Side-chain substitutions in an antibody against an MPN domain-containing protein

The starting design was an antibody Fv that sat on helices and loops of an MPN domain-containing protein from a Verrucomicrobiota bacterium. Every structure and binding outcome described here was computed, not measured.

Target sequence: MREALGAEAVYALVVVHNHPSGDPAPSPADLEFTRKLRDGAKVVGVLLQDHVIIGVAREGRSGYYSFKEAGYL

Starting heavy and light chains: VH: QVQLQQSGPELVRPGVSVKISCKGSGYTFTDYQMHWVKQSHAESLEWIGVIYPSDGYTNYNQKFKDKATMTVDISSSTAYLELARLTSEDSAIYYCARPLGDYSPFYYWGQGTLVTVSS VL: DIVMTQTPKFLLVSAGDKVTITCKASQSVGFLLTWYQQKPGQSPKLLIYYASKRYAGVPDRFTGSGYGTDFTFTISTVQAEDLAVYFCQQNYRLPATFGGGTKVEIK

Computed backbone of the complex, before any changes:
Amino acid sequence: MREALGAEAVYALVVVHNHPSGDPAPSPADLEFTRKLRDGAKVVGVLLQDHVIIGVAREGRSGYYSFKEAGYL
Amino acid sequence: QVQLQQSGPELVRPGVSVKISCKGSGYTFTDYQMHWVKQSHAESLEWIGVIYPSDGYTNYNQKFKDKATMTVDISSSTAYLELARLTSEDSAIYYCARPLGDYSPFYYWGQGTLVTVSS
Amino acid sequence: DIVMTQTPKFLLVSAGDKVTITCKASQSVGFLLTWYQQKPGQSPKLLIYYASKRYAGVPDRFTGSGYGTDFTFTISTVQAEDLAVYFCQQNYRLPATFGGGTKVEIK
Repeated sequence: MREALGAEAVYALVVVHNHPSGDPAPSPADLEFTRKLRDGAKVVGVLLQDHVIIGVAREGRSGYYSFKEAGYL
Repeated sequence: QVQLQQSGPELVRPGVSVKISCKGSGYTFTDYQMHWVKQSHAESLEWIGVIYPSDGYTNYNQKFKDKATMTVDISSSTAYLELARLTSEDSAIYYCARPLGDYSPFYYWGQGTLVTVSS
Repeated sequence: DIVMTQTPKFLLVSAGDKVTITCKASQSVGFLLTWYQQKPGQSPKLLIYYASKRYAGVPDRFTGSGYGTDFTFTISTVQAEDLAVYFCQQNYRLPATFGGGTKVEIK
């Protein structure tokens, strides 16, 4: 019983934002932000689970970009 | 001034393993990814994988998953690439590379380590 | 895996000529396209990243453009010291694949 009460609620985080253009490809700023956030989260013991950029699906283009699916997280 | 210094050339027989080192200096080793790249000839660069020294996260090109093992020794600021069960197809120059400040591009490159597999 | 198709494979040019090299990605890579120069016996050298941003100290004759799938690298007036193999690379998704290279020779 005491072990269940001692468990912390947050060990990971997911960040989501959209690109108004509808193109989910990361910008240079998104890359820098994601790297800094991963490093900063690690310092405080939080895992950056993913960063997801929301756009609009089209033929030949996914409607989102996931840094985790891309292999960077 | 950031430097990536790789171990010297290797001449080995087929079937053995080789371990290449890449010592990073002039920066905080655990703050940046380390990538490995194979060059089989002048017009062939292939990405092998990435390792994050801070936590040991790795991502391998599927082509190299059963061939290559990437490790780090944080205390010596050194990354390693081990190549197993060598064949003549593994003869190449192997580079370590560090990104500039984000996930790309690779600005800092080691001098390359020539691996020659001969019978 | 994202395939990077780089053309041409080989260029023989005179000093002062314009060189144009293209890379086509099998799917969109946004701006995440890098151009490297590799001179004989040397490691690759970063010239252009984020498709069009010239790294500090890279001469103005080197330019890049494009977005998504179609990218162009240009040397406006090629010089003898530009003899090298040029590579594109996408960093949108791992594996971070390279183009097949373009060997530029000066006659």

Residues are numbered sequentially along each chain, not by an antibody convention. Heavy CDR-H2 faced target Arg38, Lys42 and the loop from Gly71 to Leu73, while CDR-H3 lay against the helix bearing target Leu31, Thr34 and Arg35. Light CDR-L1 and CDR-L2 covered target Pro26, Pro28 and Leu31, and CDR-L3 made backbone hydrogen bonds between target Tyr65 and Tyr72.

Round 1 combined heavy p.Tyr52Asn + light p.Tyr50Ala + light p.Arg93Leu. Heavy Tyr52 had packed against target Arg38 and hydrogen-bonded to the Tyr72 backbone. Light Tyr50 had covered target Pro28 and Leu31, and light Arg93 had reached the Glu69 backbone and Ala70. The variant was predicted to bind more weakly than the starting design. Asn52 and Ala50 made no lasting contact, Leu93 kept only Ala70, and heavy Asp55 lost its salt bridge to target Arg38. The shorter side chains probably fell short of the surface.

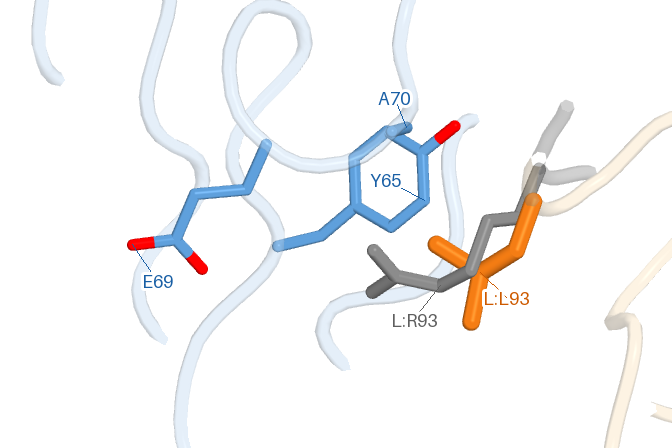
Light p.Arg93Leu beside target Glu69 and Ala70, with the old side chain gray, the new one orange and target residues blue. In every panel, a dashed line is a polar contact in that particular model; a bond that most other predictions lack is treated as absent in the text.

Round 2 tested heavy p.Ser54Ala + p.Asp102Leu + p.Tyr103Leu. Ser54 had hydrogen-bonded to target Lys42, Asp102 had touched Leu31, and Tyr103 had nestled among Thr34, Arg35, Phe67 and Tyr72. Together they were predicted to impair binding. Ala54, lacking a hydroxyl, only grazed Lys42. The leucines shared out much of the hydrophobic patch, but neither reached Arg35, which also lost its bond to heavy Gly101. Greasy contact apparently did not repay these losses.

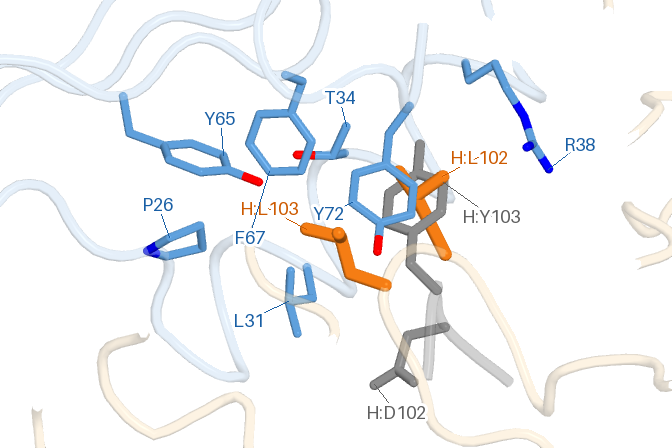
Heavy p.Asp102Leu + p.Tyr103Leu among target Leu31, Thr34, Phe67 and Tyr72.

Round 3 made light p.Tyr92Pro, replacing a CDR-L3 residue that packed against target Ala25, Pro26 and Tyr65 and bonded to Tyr65 through its backbone. Much weaker binding was predicted, and the complex could not be modelled reliably. Proline removes the aromatic ring and constrains the backbone, and either change could have unsettled the loop.

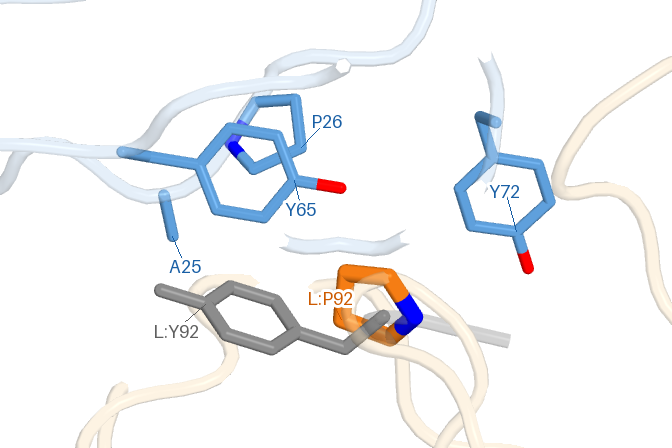
Light p.Tyr92Pro near target Ala25, Pro26 and Tyr65.

In round 4, heavy p.Gly101Asp + light p.Tyr50Ala altered a glycine whose backbone bonded to target Arg35 and the tyrosine over Pro28 and Leu31. The pair was predicted to impair binding severely. No dependable placement emerged, so crowding of CDR-H3 and lost packing on Pro28 remained only possible explanations.

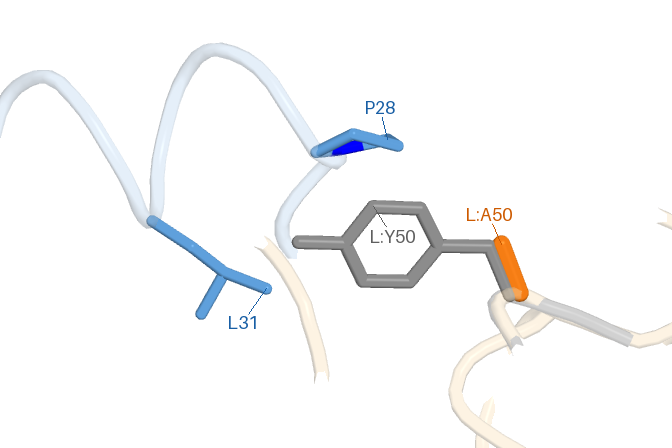
Light p.Tyr50Ala beside target Pro28 and Leu31, with the variant laid onto the earlier design's pose.

Round 5 introduced heavy p.Tyr103Glu + light p.Tyr50Ile + light p.Leu94Glu. Besides the tyrosines on the target's Phe67 and Pro28 patches, this changed a leucine that rested on target Gly71 and Tyr72 and shared a backbone hydrogen bond with Ala70. The variant was predicted to bind far more weakly, and its position on the target was uncertain. Placing carboxylates against largely nonpolar surfaces was a plausible cost.

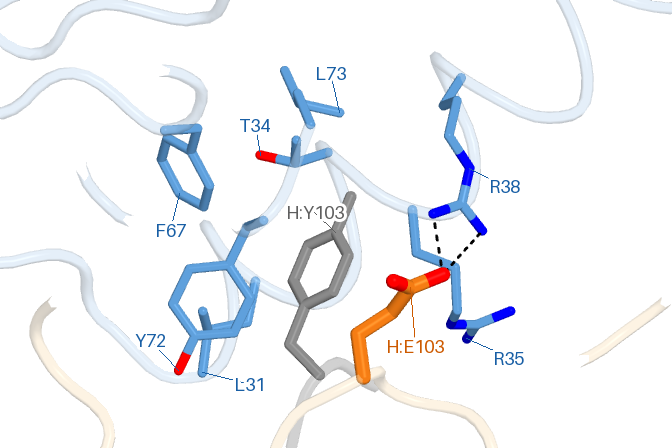
Heavy p.Tyr103Glu among target Thr34, Arg35, Phe67 and Tyr72.

Round 6 applied light p.Leu94Val alone at that contact with target Ala70, Gly71 and Tyr72. It was predicted to impair binding, again without a trustworthy pose. Valine is shorter and branches nearer the backbone, so it may have fitted the target loop poorly. The starting design remained the running best.

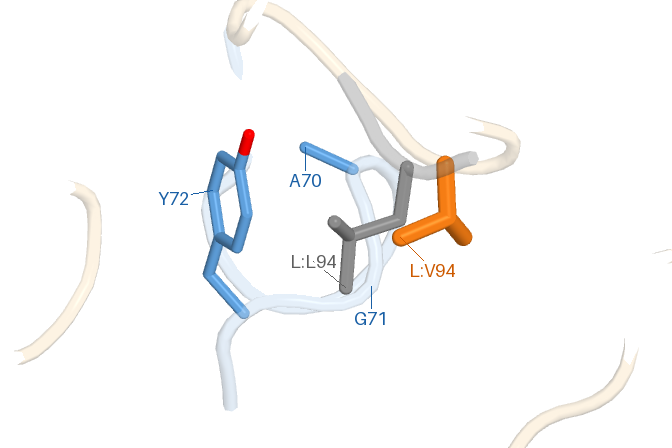
Light p.Leu94Val beside target Ala70, Gly71 and Tyr72.

Round 7 paired light p.Phe31Tyr + p.Asn91Leu. Phe31 in CDR-L1 had held no consistent contact, while the Asn91 backbone had bonded to target Tyr72. This design was predicted to bind more tightly and became the running best. Tyr31 hydrogen-bonded to the backbone of target Pro26 and Ser27 and packed against Pro28. Leu91 kept the Tyr72 bond, although heavy Gly101 lost its bond to Arg35. The added hydroxyl offered a likely explanation, but neither substitution was tested alone.

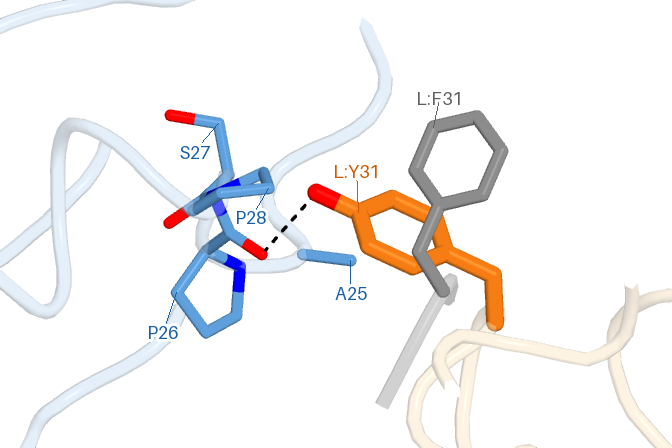
Light p.Phe31Tyr beside target Pro26, Ser27 and Pro28.

Round 8 made heavy p.Pro99Glu at a CDR-H3 position with no regular target contact. The substitution was predicted to improve binding and was carried forward. Glu99 also stayed off the target, but heavy Asp102 gained packing against target Leu31 and Glu32, and the heavy Ser54 backbone bonded to Lys42. The effect seemed indirect, perhaps through loop shape or attraction to nearby target Arg35.

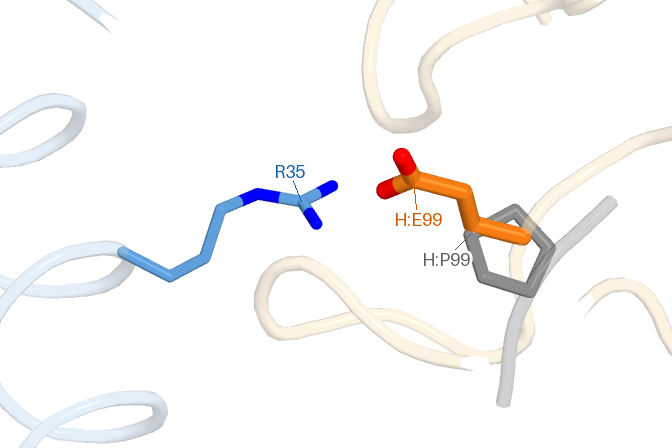
Heavy p.Pro99Glu and target Arg35.

Round 9 tested light p.Tyr50Met + p.Tyr92Leu + p.Leu94His. The old residues had touched, respectively, target Pro28 and Leu31, Ala25 and Tyr65, and Ala70 through Tyr72. The combination was predicted to bind much more weakly than the running best. Met50 retained only Pro28, Leu92 still met Tyr65, and His94 added a bond to the Gly71 backbone, while several heavy-chain contacts disappeared. Losing the aromatic rings may have outweighed the new bond.

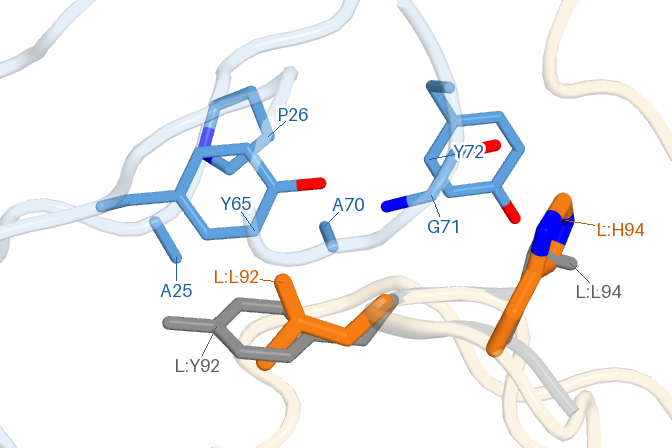
Light p.Tyr92Leu + p.Leu94His near target Pro26, Tyr65, Gly71 and Tyr72.

In round 10, heavy p.Asp102Asn removed the charge from a residue lying against target Leu31, Glu32 and Arg35. Predicted binding was essentially unchanged, and the running best stood. Asn102 touched only Glu32, which suggested that neither the charge nor the other contacts were essential.

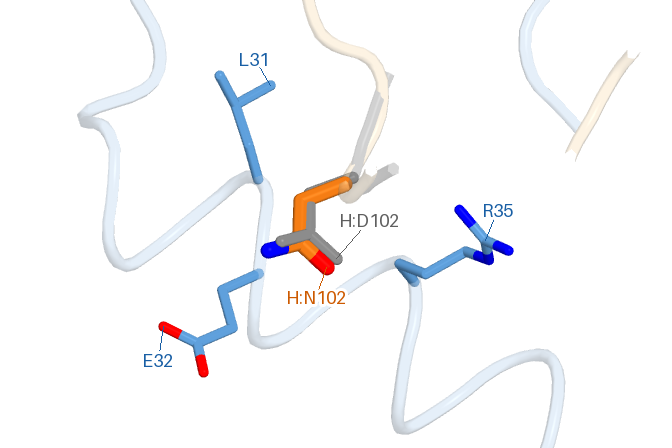
Heavy p.Asp102Asn near target Leu31, Glu32 and Arg35.

Round 11 made a similar acid-to-amide change, heavy p.Glu99Gln, at a residue with no lasting target contact. This was predicted to impair binding. Gln99 made none either, but heavy Asp102 drew away from target Arg35, and light Tyr31 lost its Pro26 packing and Ser27 bond. Because glutamate outperformed both proline and similarly sized glutamine, its negative charge probably mattered.

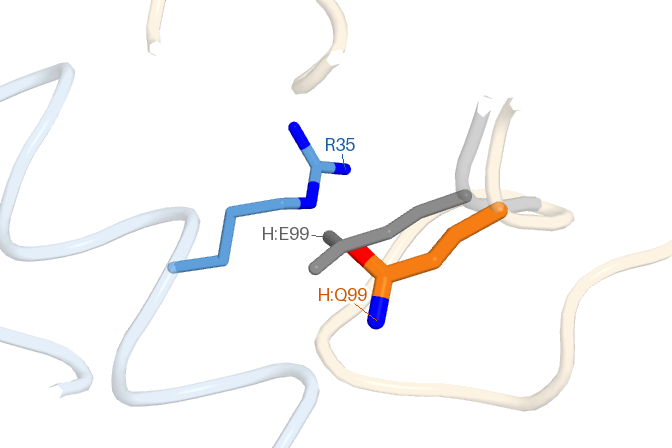
Heavy p.Glu99Gln and target Arg35.

Round 12 combined heavy p.Asn59Gln + light p.Gly30Glu + light p.Tyr31His. Asn59 and Gly30 had only brushed target Gly71 and Ala25, respectively, whereas Tyr31 had engaged Pro26 through Pro28. Far weaker binding was predicted, with no reliable arrangement of the complex. Histidine may have missed the backbone that tyrosine reached, and glutamate may have been repelled by target Asp23.

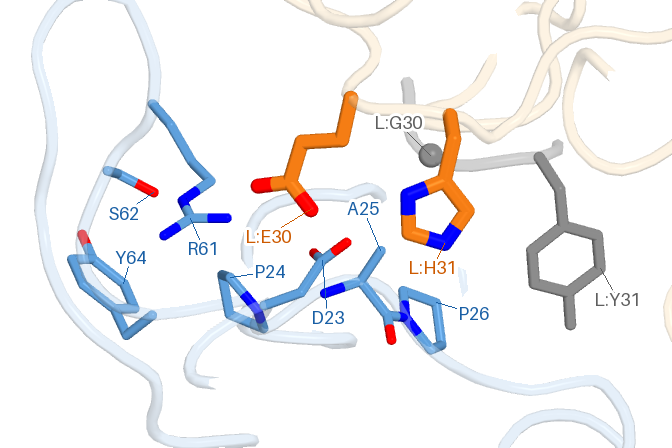
Light p.Gly30Glu + p.Tyr31His near target Asp23, Ala25 and Pro26.

Round 13 brought together heavy p.Asp102Asn + light p.Gly30Thr + light p.Leu94Arg. Asp102 had lain against target Leu31, Glu32 and Arg35, Gly30 had skimmed Ala25, and Leu94 had contacted Ala70 through Tyr72. The set was predicted to improve binding and became the running best. Asn102 kept only Glu32, Thr30 packed against Ala25, and Arg94 preserved leucine's contacts while bonding to the Gly71 backbone. Heavy Ser54, heavy Tyr57 and light Tyr31 each gave up hydrogen bonding to part of the target. Since Asn102 alone had been neutral, the gain probably involved one or both light-chain substitutions.

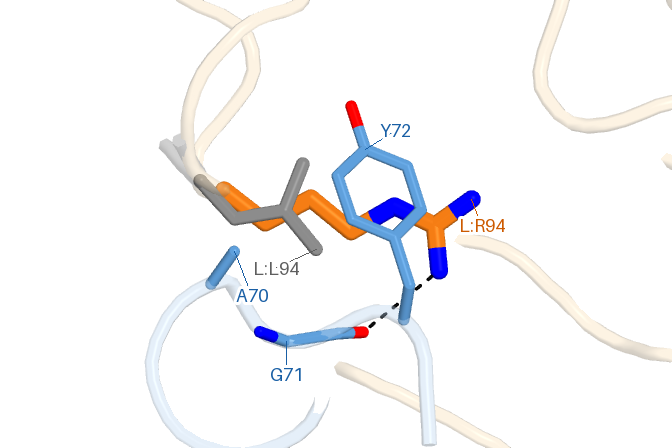
Light p.Leu94Arg beside target Ala70, Gly71 and Tyr72.

Round 14 made light p.Tyr92Val, where tyrosine packed against target Tyr65 and bonded to it through the backbone. The variant was predicted to bind much more weakly. Val92 kept both interactions, and only light Tyr31's packing on target Ser27 was lost, so the contacts hardly explained the drop. Proline, leucine and valine all lack an aromatic ring, hinting that the ring supported the local fit.

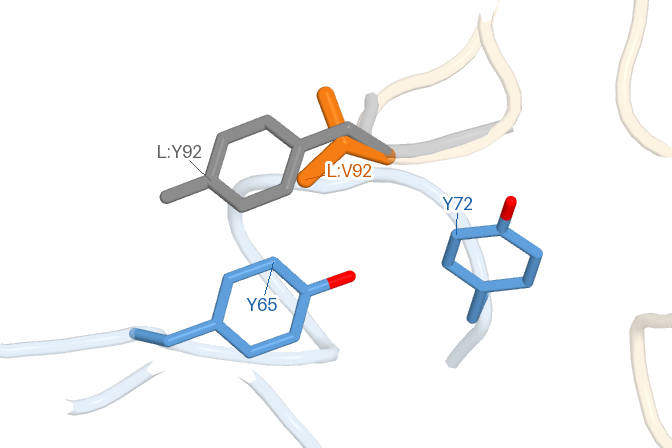
Light p.Tyr92Val beside target Tyr65 and Tyr72.

Round 15 tested heavy p.Tyr103Trp + light p.Arg94Lys. Tyr103 had touched target Leu31, Thr34, Arg35, Phe67 and Tyr72, while Arg94 had engaged Ala70 through Tyr72. The pair was predicted to impair binding greatly. Trp103 lost Leu31, and Lys94 lost the Gly71 hydrogen bond and Tyr72 packing. The bulkier indole may have fitted poorly, and lysine lacks arginine's flat guanidinium group, but their effects could not be separated.

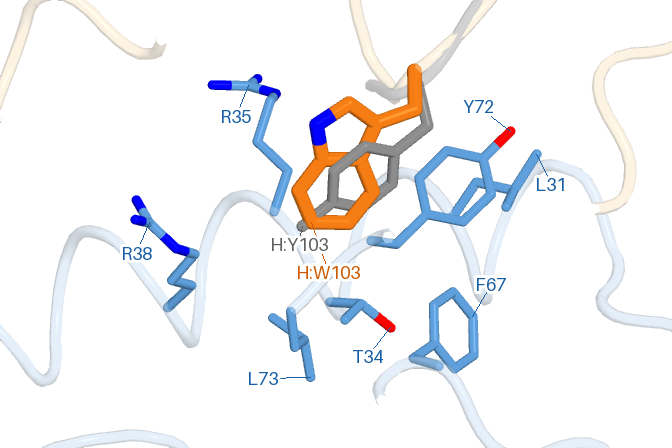
Heavy p.Tyr103Trp among target Leu31, Thr34, Arg35, Phe67 and Tyr72.

The best design overall came from round 13. It carried heavy p.Pro99Glu + p.Asp102Asn and light p.Gly30Thr + p.Phe31Tyr + p.Asn91Leu + p.Leu94Arg, and was predicted to bind far more tightly than the starting design, with a confidently modelled interface.

Final heavy and light chains: VH: QVQLQQSGPELVRPGVSVKISCKGSGYTFTDYQMHWVKQSHAESLEWIGVIYPSDGYTNYNQKFKDKATMTVDISSSTAYLELARLTSEDSAIYYCARELGNYSPFYYWGQGTLVTVSS VL: DIVMTQTPKFLLVSAGDKVTITCKASQSVTYLLTWYQQKPGQSPKLLIYYASKRYAGVPDRFTGSGYGTDFTFTISTVQAEDLAVYFCQQLYRRPATFGGGTKVEIK

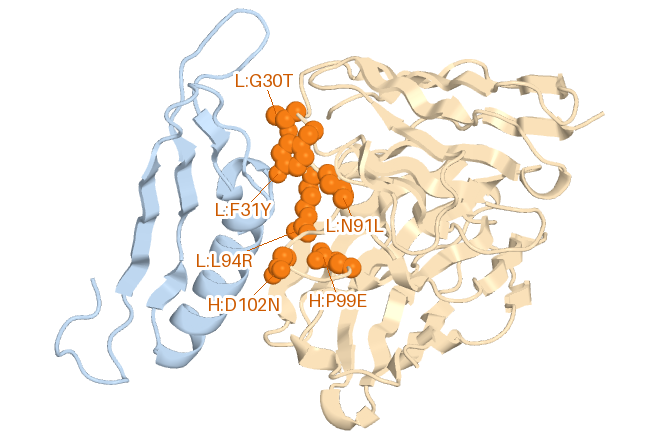
The final complex, with the target pale blue, the binder pale orange and side chains that differ from the start shown as orange spheres.

For this target, the predictions favored tyrosine at heavy 103 against the patch around target Phe67, at light 92 against Tyr65, and at light 31 and 50 around Pro26 to Pro28. The exposed backbone from target Glu69 to Leu73 suited hydrogen-bonding partners, including light Arg93 and Arg94 and heavy Tyr52 and Tyr57. Heavy Asp55 complemented target Arg38 and Lys42, and light Thr30 fitted against Ala25. Heavy 99 favored a negative charge even without direct contact, while heavy 102 accepted aspartate or asparagine. The clearest substitutions to avoid were proline or valine at light 92, valine at light 94 and glutamine at heavy 99. Replacing the other interface tyrosines, or adding acids beside nonpolar patches, was also disfavored, though only in combinations.